# Side-chain requirements for a nanobody against a DUF4830 domain protein

The site considered here, on a DUF4830 domain-containing protein from Paenibacillaceae, mixes aromatic rings, leucines and methionines with charged side chains and exposed backbone. A binder must cover the nonpolar surface without stranding polar groups away from water, and must do so across helices, strands and loops.

Target sequence: MKKLRTIIIPLFLIFLLGCSDEEISDNSKKEYSKAEQFITDMGYLIISNEGIVSEYLLDKKLLTEMPYIQYWSVQSVDPIDYIGKEITTSKLIVKNHPLDNEKDNTKKQTLIFLLEADDEVIGGYSFPDFDELHMGWVYTIDGKTLEELTGEAFPNWSKEWNLKYK

Starting nanobody: EVQLVESGGRLVRTGGSLRLSCAASGFISSIVFIGWFRQAPGKEREVVAAIDYVIFSAWHADSVKGRFTISRDNAKNTVYLQMNSLKPEDTAVYYCAAVVQYPDSSETEDYWGQGTQVTVSS

Folding the sequences together gives this model.
């Protein structure tokens, strides 16, 4: 028993050096993606970066189709300025977000989706990280509803949107 | 109109594996949800697993977590249910279902396949 423990101790020291160095990596080596930097600049705490979940070429037809109408409805930018551009979407899980406290959000965390074009974050949207299946329209990045953003009830907003992009 | 065609249901032994497929066609651009439901004889239809196309999330019922996995192949417009460690209580007709939300309405519409039988023997 003593000889086995002595042999293990040298091997254990080799493992500790490798594992310990990785776990305590210098924060200055933590290179945030543009998406991650945008999130931390807004004051949210990144729980997980789920990576790129969507890529598409934006055209005018998509602006009147699901799910893209939801995504673009809650932007501050004009979607017309991005027609013909490749859009990528990054998904992150965050805390310290207004939707953490949304009704039935028992996990107390929020999904954020960032839209990127030409290697720049151009906007995004959010949704509560519900534990159960939920249907609903997406929110702005900072957790406002479509009506809060636009000042329009859905029927009036929908009519104006379709006239603009159809 | 969305059309859903399930395939892959058959008889398998307890502990076996099976993969179901659901091919979607028609007006598929408005699908916001697609998933698998099952109905055993004399029981209510229950949701097994689903993909939320809006928030890019997969969901699995507690009764199948760790054993079943939903996935999709966007190039083929096909959704799969990989079923591992099958039990006799998994015996049911399995249905593919899609939820469509029209862009000019807050209304949704559900579309169902005809079902595929899965039977798990002792």
């Amino acid at each position: 028993m003593k000889k086995l423990r002595t042999i293990i101790i040298p091997l254990f020291l080799i493992f500790l050096l490798g594992c310990s160095d990785e776990e305590i990596s210098d924060n200055s080596k933590k290179e945030y993606s543009k998406a991650e930097q945008f999130i931390t600049d807004m004051g949210y705490l990144i729980i997980s970066n789920e990576g790129i979940v969507s890529e598409y070429l934006l055209d005018k037809k998509l602006l009147t189709e699901m799910p893209y109408i939801q995504y673009w409805s809650v932007q501050s930018v004009d979607p017309i300025d991005y027609i013909g551009k490749e859009i990528t979407t990054s998904k992150l899980i965050v805390k310290n977000h207004p939707l953490d406290n949304e009704k039935d959000n028992t996990k107390k965390q929020t999904l954020i989706f960032l839209l990127e074009a030409d290697d720049e974050v151009i906007g995004g949207y959010s949704f509560p990280d519900f534990d159960e299946l939920h249907m609903g329209w997406v929110y702005t990045i900072d957790g406002k509803t479509l009506e809060e953003l636009t000042g329009e009830a859905f029927p009036n907003w929908s009519k104006e949107w379709n006239l603009k992009y159809k | 109109e969305v059309q859903l065609v399930e395939s892959g249901g058959r008889l398998v032994r307890t502990g076996g594996s099976l993969r179901l497929s659901c091919a979607a066609s028609g007006f598929i651009s408005s699908i916001v949800f697609i998933g698998w439901f099952r109905q055993a004889p004399g029981k209510e239809r229950e949701v097994v697993a689903a993909i939320d196309y809006v928030i890019f999330s997969a969901w699995h019922a507690d009764s199948v977590k760790g054993r079943f996995t939903i996935s999709r192949d966007n190039a083929k417009n096909t959704v799969y249910l990989q079923m591992n460690s099958l039990k006799p209580e998994d015996t049911a007709v399995y249905y593919c279902a899609a939820v469509v939300q029209y862009p000019d309405s807050s209304e949704t519409e559900d579309y169902w396949g005809q079902g595929t039988q899965v039977t798990v023997s002792s």

All structures and binding outcomes described here come from computational prediction, not from measurement. Residues are numbered sequentially along each chain, without an antibody scheme. Every change is made in the binder, and each variant is compared with the parent sequence, the best design up to that point.

## 1. S29E

Binder S29, in CDR1, only grazes target M66. With glutamate in its place, the modelled interaction is essentially unchanged, and the parent sequence is retained. The new carboxylate lies near the like charge of target E65, apparently at little net cost.

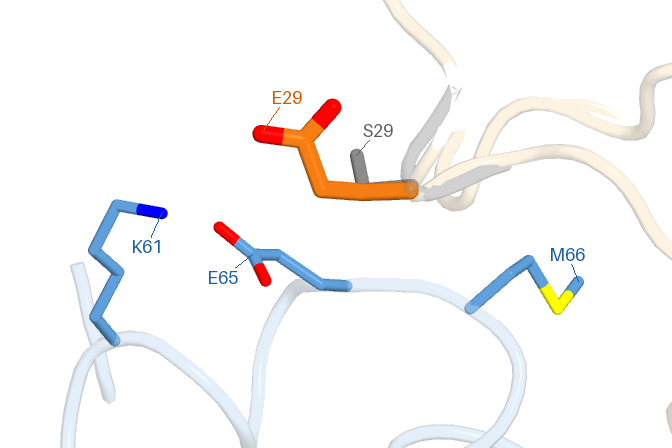
S29E, with the old binder overlaid on the new pose, shows the old side chain in gray, the new in orange and target K61, E65 and M66 in blue. The close-ups each come from a single predicted structure, whose polar contacts are dashed; the description keeps to bonds found in a majority of the models.

## 2. S30L and V54M

Binder S30 makes marginal contact with target M66, while V54, in CDR2, forms a backbone hydrogen bond to target Y71. Leucine and methionine at these positions are predicted to destabilize the complex severely. No reliable pose emerges, and the effects of the two changes cannot be separated.

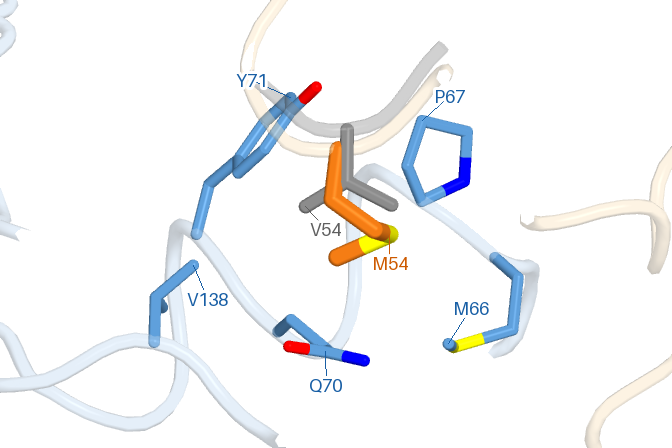
V54M is shown with target M66, P67, Q70 and Y71.

## 3. S30M

Here binder S30, at the fringe of target M66, alone becomes methionine. The predicted stability stays level, and the change is not kept. M30 rests against target E65 while binder P103 loses target T64, so gain and loss may cancel.

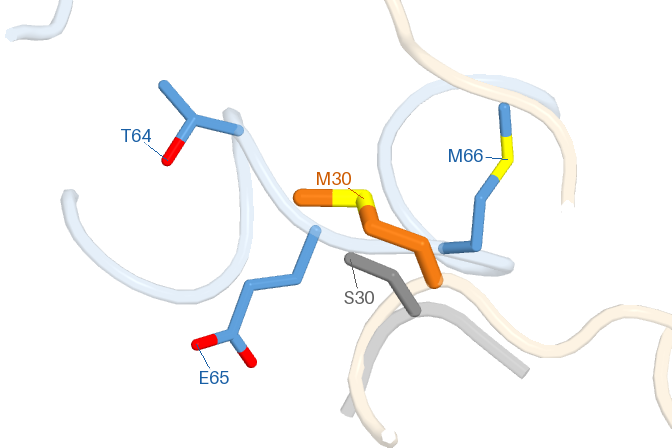
S30M appears beside target T64, E65 and M66.

## 4. F33V and V54Y

This variant shrinks binder F33, a CDR1 residue lying against target L133 and M135, and enlarges V54 beside target Y71. The modelled interaction gets much weaker, and the nanobody cannot be placed with confidence. Either lost packing at 33 or crowding at 54 could be responsible.

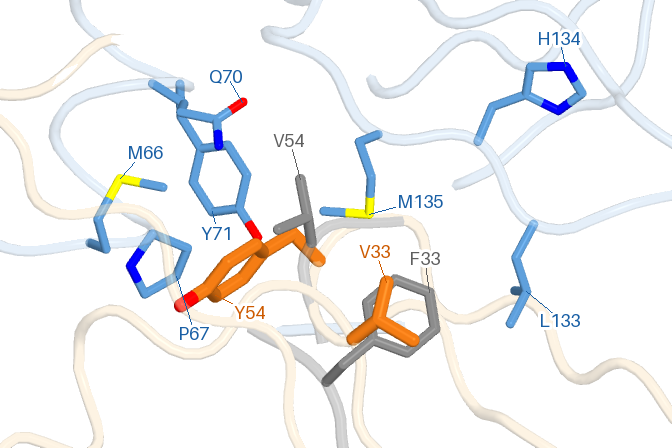
V54Y and F33V are shown with target P67, Y71, L133 and M135.

## 5. I55S and F56Q

Two nonpolar CDR2 residues become polar. Binder I55 contacts target L111, F113 and F127, binder F56 contacts target V53, S54, Y71 and F113, and both backbones hydrogen-bond to target K91. A large destabilization is predicted, with no dependable pose. Serine and glutamine are probably poor covers for this mostly hydrophobic surface, although their separate effects are unresolved.

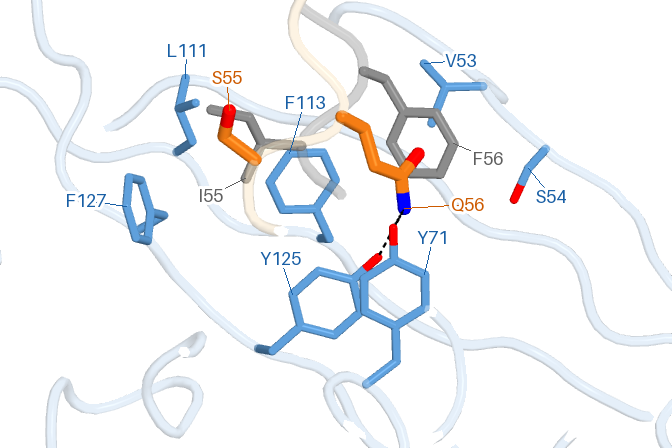
F56Q and I55S are drawn with target V53, Y71, L111, F113 and F127.

## 6. F33V and V54F

Valine again replaces binder F33 over target L133 and M135, while V54, bonded to target Y71, becomes phenylalanine. The modelled interaction weakens sharply and yields no credible arrangement. Since phenylalanine fares like tyrosine, the hydroxyl is unlikely to explain variant 4.

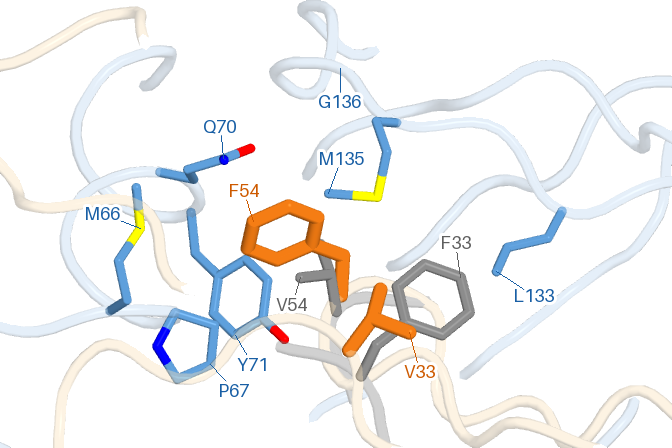
V54F and F33V appear with target P67, Y71, L133 and M135.

## 7. V54I and S106Y

Binder V54, with its backbone bond to target Y71, gains one carbon, and S106, a CDR3 residue that brushes target F154, becomes tyrosine. The pair is predicted to stabilize the complex, and both changes enter the parent sequence.

In a shifted pose, I54 keeps the bond and reaches target P67, Y106 lies against target W137 and F154, and binder V32 leaves target M66. Added nonpolar burial plausibly explains the gain, but this variant alone cannot apportion it.

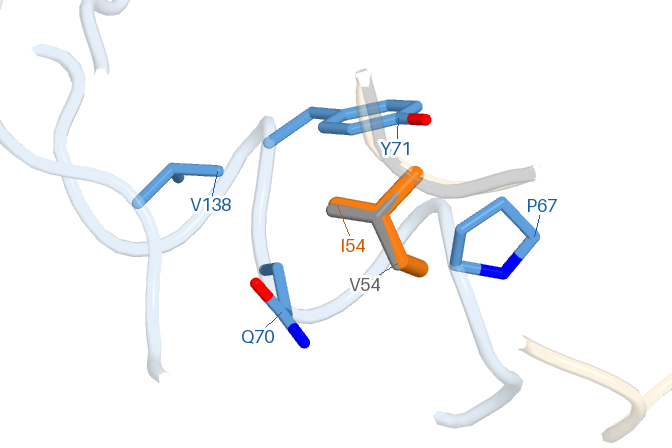
V54I is shown with target P67, Q70, Y71 and V138, with the old binder superposed on the new pose.

## 8. S30G and I55E

Glycine replaces binder S30, which scarcely meets target M66, and glutamate replaces I55 against target L111, F113 and F127. The modelled interaction gets far weaker, leaving no trustworthy pose. Burying a charge among hydrophobic residues is the likeliest cause, though glycine may also loosen CDR1.

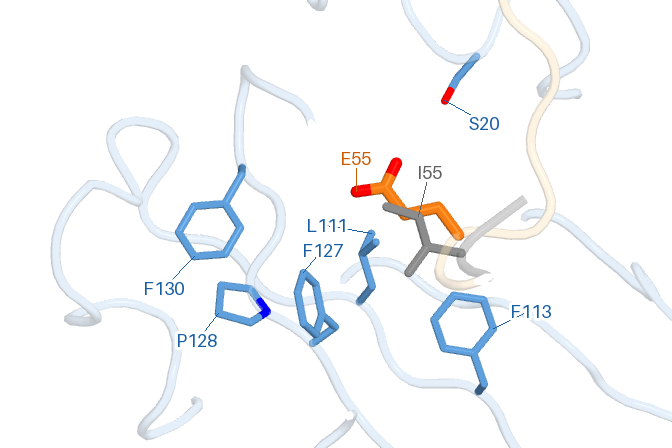
I55E is drawn with target L111, F113, F127 and F130.

## 9. F56V

Binder F56, whose ring touches target V53, S54, Y71 and F113, is reduced to valine. Predicted stability is about the same, so the parent sequence stands.

V56 retains target V53 and the backbone bond to target K91. As the pose moves, binder V32 regains target M66, binder Y53 forms a backbone bond to target Y71, and binder S57 loses its bond to K91. The rearrangement may compensate for the missing ring.

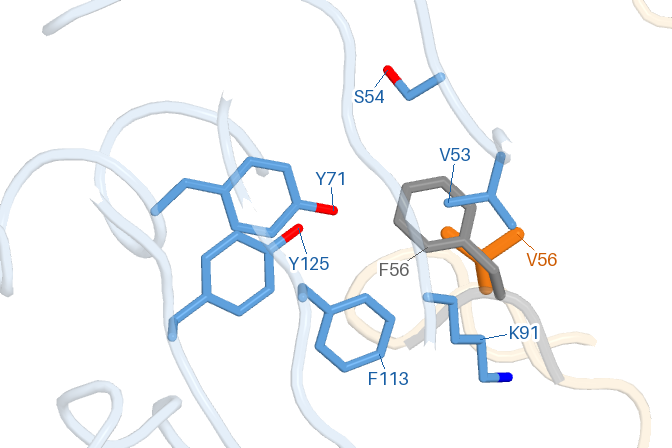
F56V appears with target V53, S54, Y71, K91 and F113.

## 10. I54Y

Tyrosine replaces binder I54, which touches target P67 and bonds to target Y71. This single change is predicted to destabilize the complex greatly, and no reliable pose remains. The space seems too small for a ring, which could also account for variants 4 and 6 without implicating F33V.

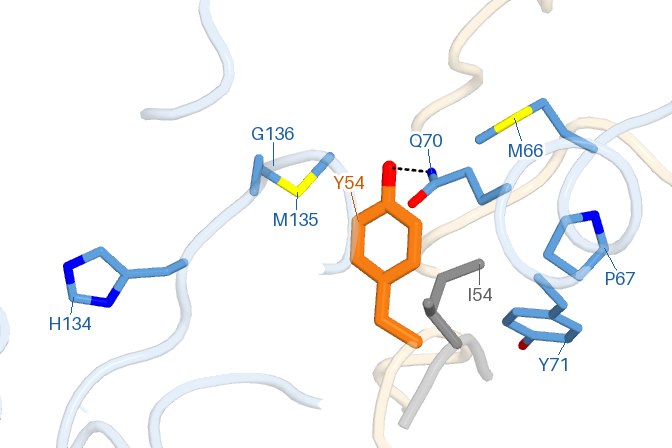
I54Y is shown among target M66, P67, Q70, Y71 and M135.

## 11. I54A and Q101M

Binder I54, against target P67, is cut back to alanine, and Q101, a CDR3 residue against target M66, becomes methionine. The modelled interaction gets weaker.

The pose shifts, and A54 loses P67 while making backbone bonds to target Y71 and Y125. M101 touches target M66 and W137. Binder V32 and Y53 gain contacts with target M66 and Y71 respectively, but binder P103 leaves target I69. Lost packing on the helix may outweigh these additions, although neither change is isolated.

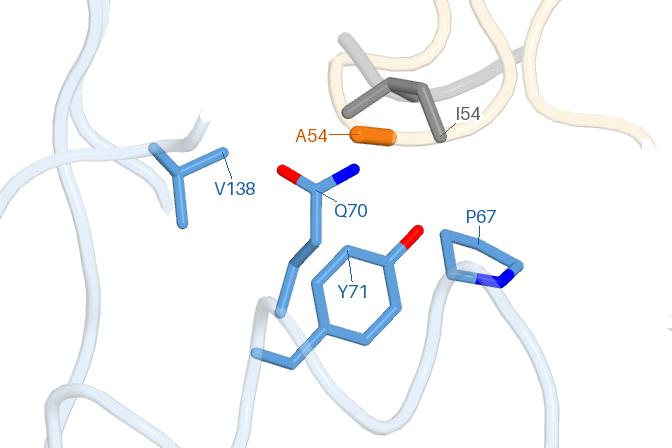
I54A is drawn with target P67, Q70, Y71 and V138.

## 12. F33A and V99L

Binder F33, now contacting target F12, L133 and M135, becomes alanine, while V99 in CDR3, also touching F12, becomes leucine. The modelled interaction gets stronger, and both changes are carried forward.

A33 keeps target L133, and L99 takes over target M135. In the altered pose, binder W59 meets target E132 and hydrogen-bonds to the backbone of target F130. Redistributing bulk may let this target loop settle more closely, an effect attributable only to the pair.

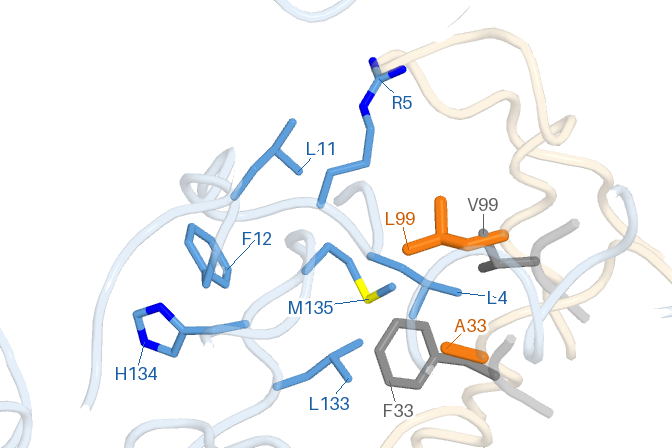
F33A and V99L appear with target F12, L133, H134 and M135.

## 13. D52F

Binder D52, in CDR2, lies against target L133. Substituting phenylalanine is predicted to destabilize the complex markedly. The ring contacts target M135 instead, and although binder F56 gains target Y71, W59 loses its bond to the target F130 backbone. The larger residue probably disturbs the fit of this loop.

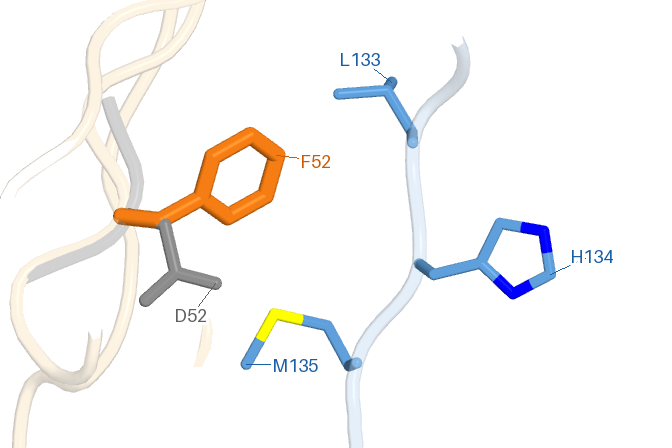
D52F is shown beside target L133, H134 and M135.

## 14. Y106L

Leucine replaces binder Y106 against target W137 and F154. The change is predicted to stabilize the complex and joins the parent sequence. L106 has the same partners, so the contacts do not explain the gain; a compact aliphatic group may simply fit the rings better.

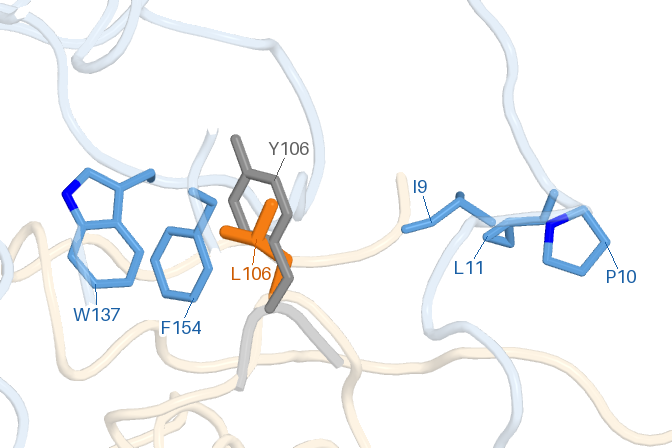
Y106L is drawn with target L11, W137 and F154.

## 15. D52N and L106Y

Binder D52, against target L133, becomes a neutral amide, and L106, against target W137 and F154, returns to tyrosine. Together they weaken the modelled interaction.

N52 bonds to the backbone of target H134 and touches target M135, while Y106 keeps only F154. Binder A33 trades target L133 for M135, and W59 loses its packing against target D131. Given variant 14, the return to tyrosine probably contributes, leaving the effect of asparagine uncertain.

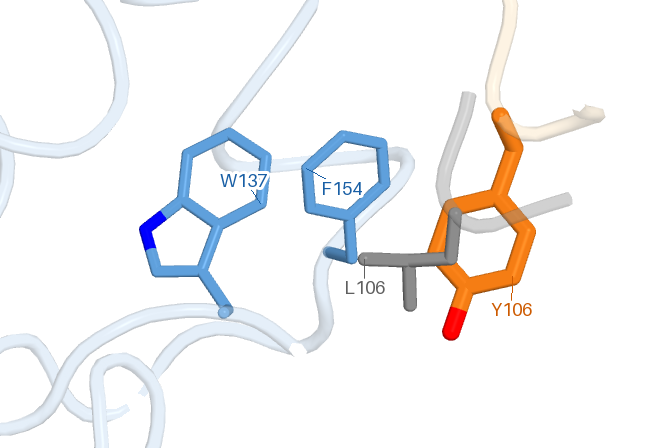
L106Y appears with target W137 and F154.

## 16. I54V

Binder I54, now resting against target P67 and Y71, reverts to valine. The modelled interaction holds steady, and isoleucine stays in the parent sequence. Valine preserves both contacts and the backbone bond to Y71. This suggests that the gain in variant 7 owes more to position 106, though the background differs.

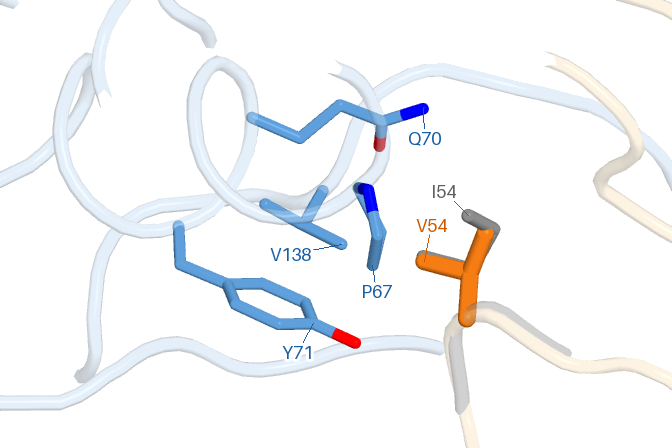
I54V is shown with target P67, Q70, Y71 and V138.

## 17. A50L

Binder A50, in CDR2, touches target L133. With leucine here, the modelled interaction becomes much weaker. L50 finds no consistent partner, the pose moves, and binder W59 loses target D131 and E132, although F56 gains target Y71. The original fit appears to leave little room beyond a methyl group.

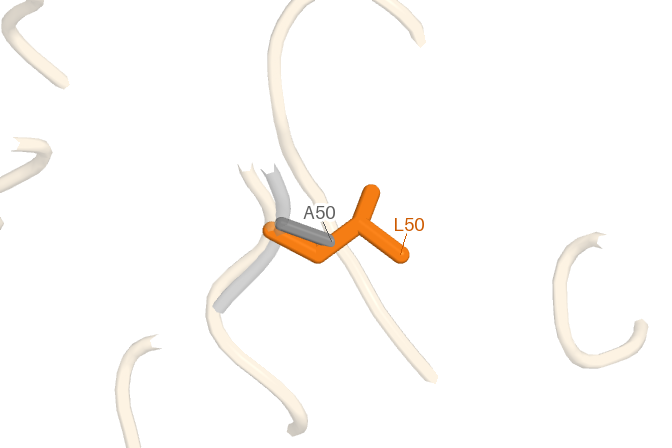
A50L is shown with the old binder overlaid on the new pose and no target residue near enough to draw.

## 18. T108F and D110L

In CDR3, binder T108 skims target R5 and D110 lies against target L4. Making both hydrophobic leaves the predicted stability much as before, and neither change is kept. F108 reaches target M135 while L110 has no persistent contact, possibly an even exchange.

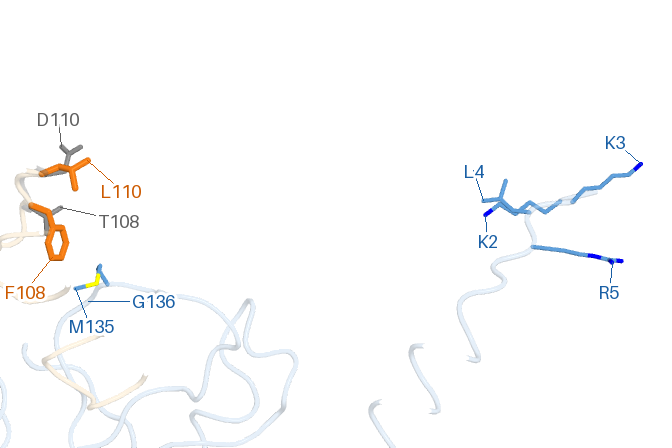
D110L and T108F are drawn with target K3, L4, R5 and M135.

## The preferred design and what the site favors

The best design carries F33A, V54I, V99L and S106L, and its modelled interaction is much stronger than that of the starting nanobody, with a confidently predicted interface.

Final sequence: EVQLVESGGRLVRTGGSLRLSCAASGFISSIVAIGWFRQAPGKEREVVAAIDYIIFSAWHADSVKGRFTISRDNAKNTVYLQMNSLKPEDTAVYYCAALVQYPDSLETEDYWGQGTQVTVSS

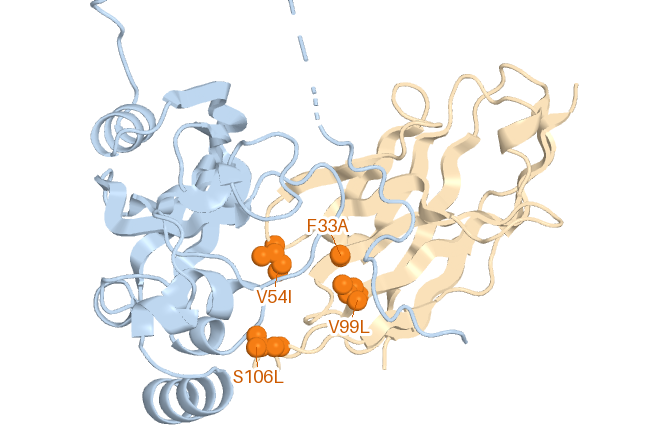
The final complex is shown with the target in pale blue, the binder in pale orange and side chains that differ from the start as orange spheres.

The predictions favor a CDR2 that combines hydrogen bonds with closely sized nonpolar groups. Binder residues 54 to 57 bond to target Y71 and K91, mostly through their backbones. Position 54 suits valine or isoleucine, and position 56 accepts phenylalanine or valine. I55 covers target L111, F113 and F127 and is probably best kept hydrophobic, although that evidence comes from paired changes.

Around target L133 and M135, the models prefer binder A33 together with L99, a small residue at 50 and aspartate over phenylalanine at 52, with W59 lying along target D131 and E132. In CDR3, Q101 and P103 cover the target stretch from T64 to Q70, and leucine is the best residue tried at 106 for target W137 and F154. Framework residues F37, V47 and W112 add contacts with target L4 and L11.

The predictions argue against aromatic rings at binder positions 52 and 54, extra bulk at 50, and probably charge or polarity at 55. Single changes at the peripheral positions 29 and 30 make little difference. Added hydrophobic surface is expected to help only where the target has room for it.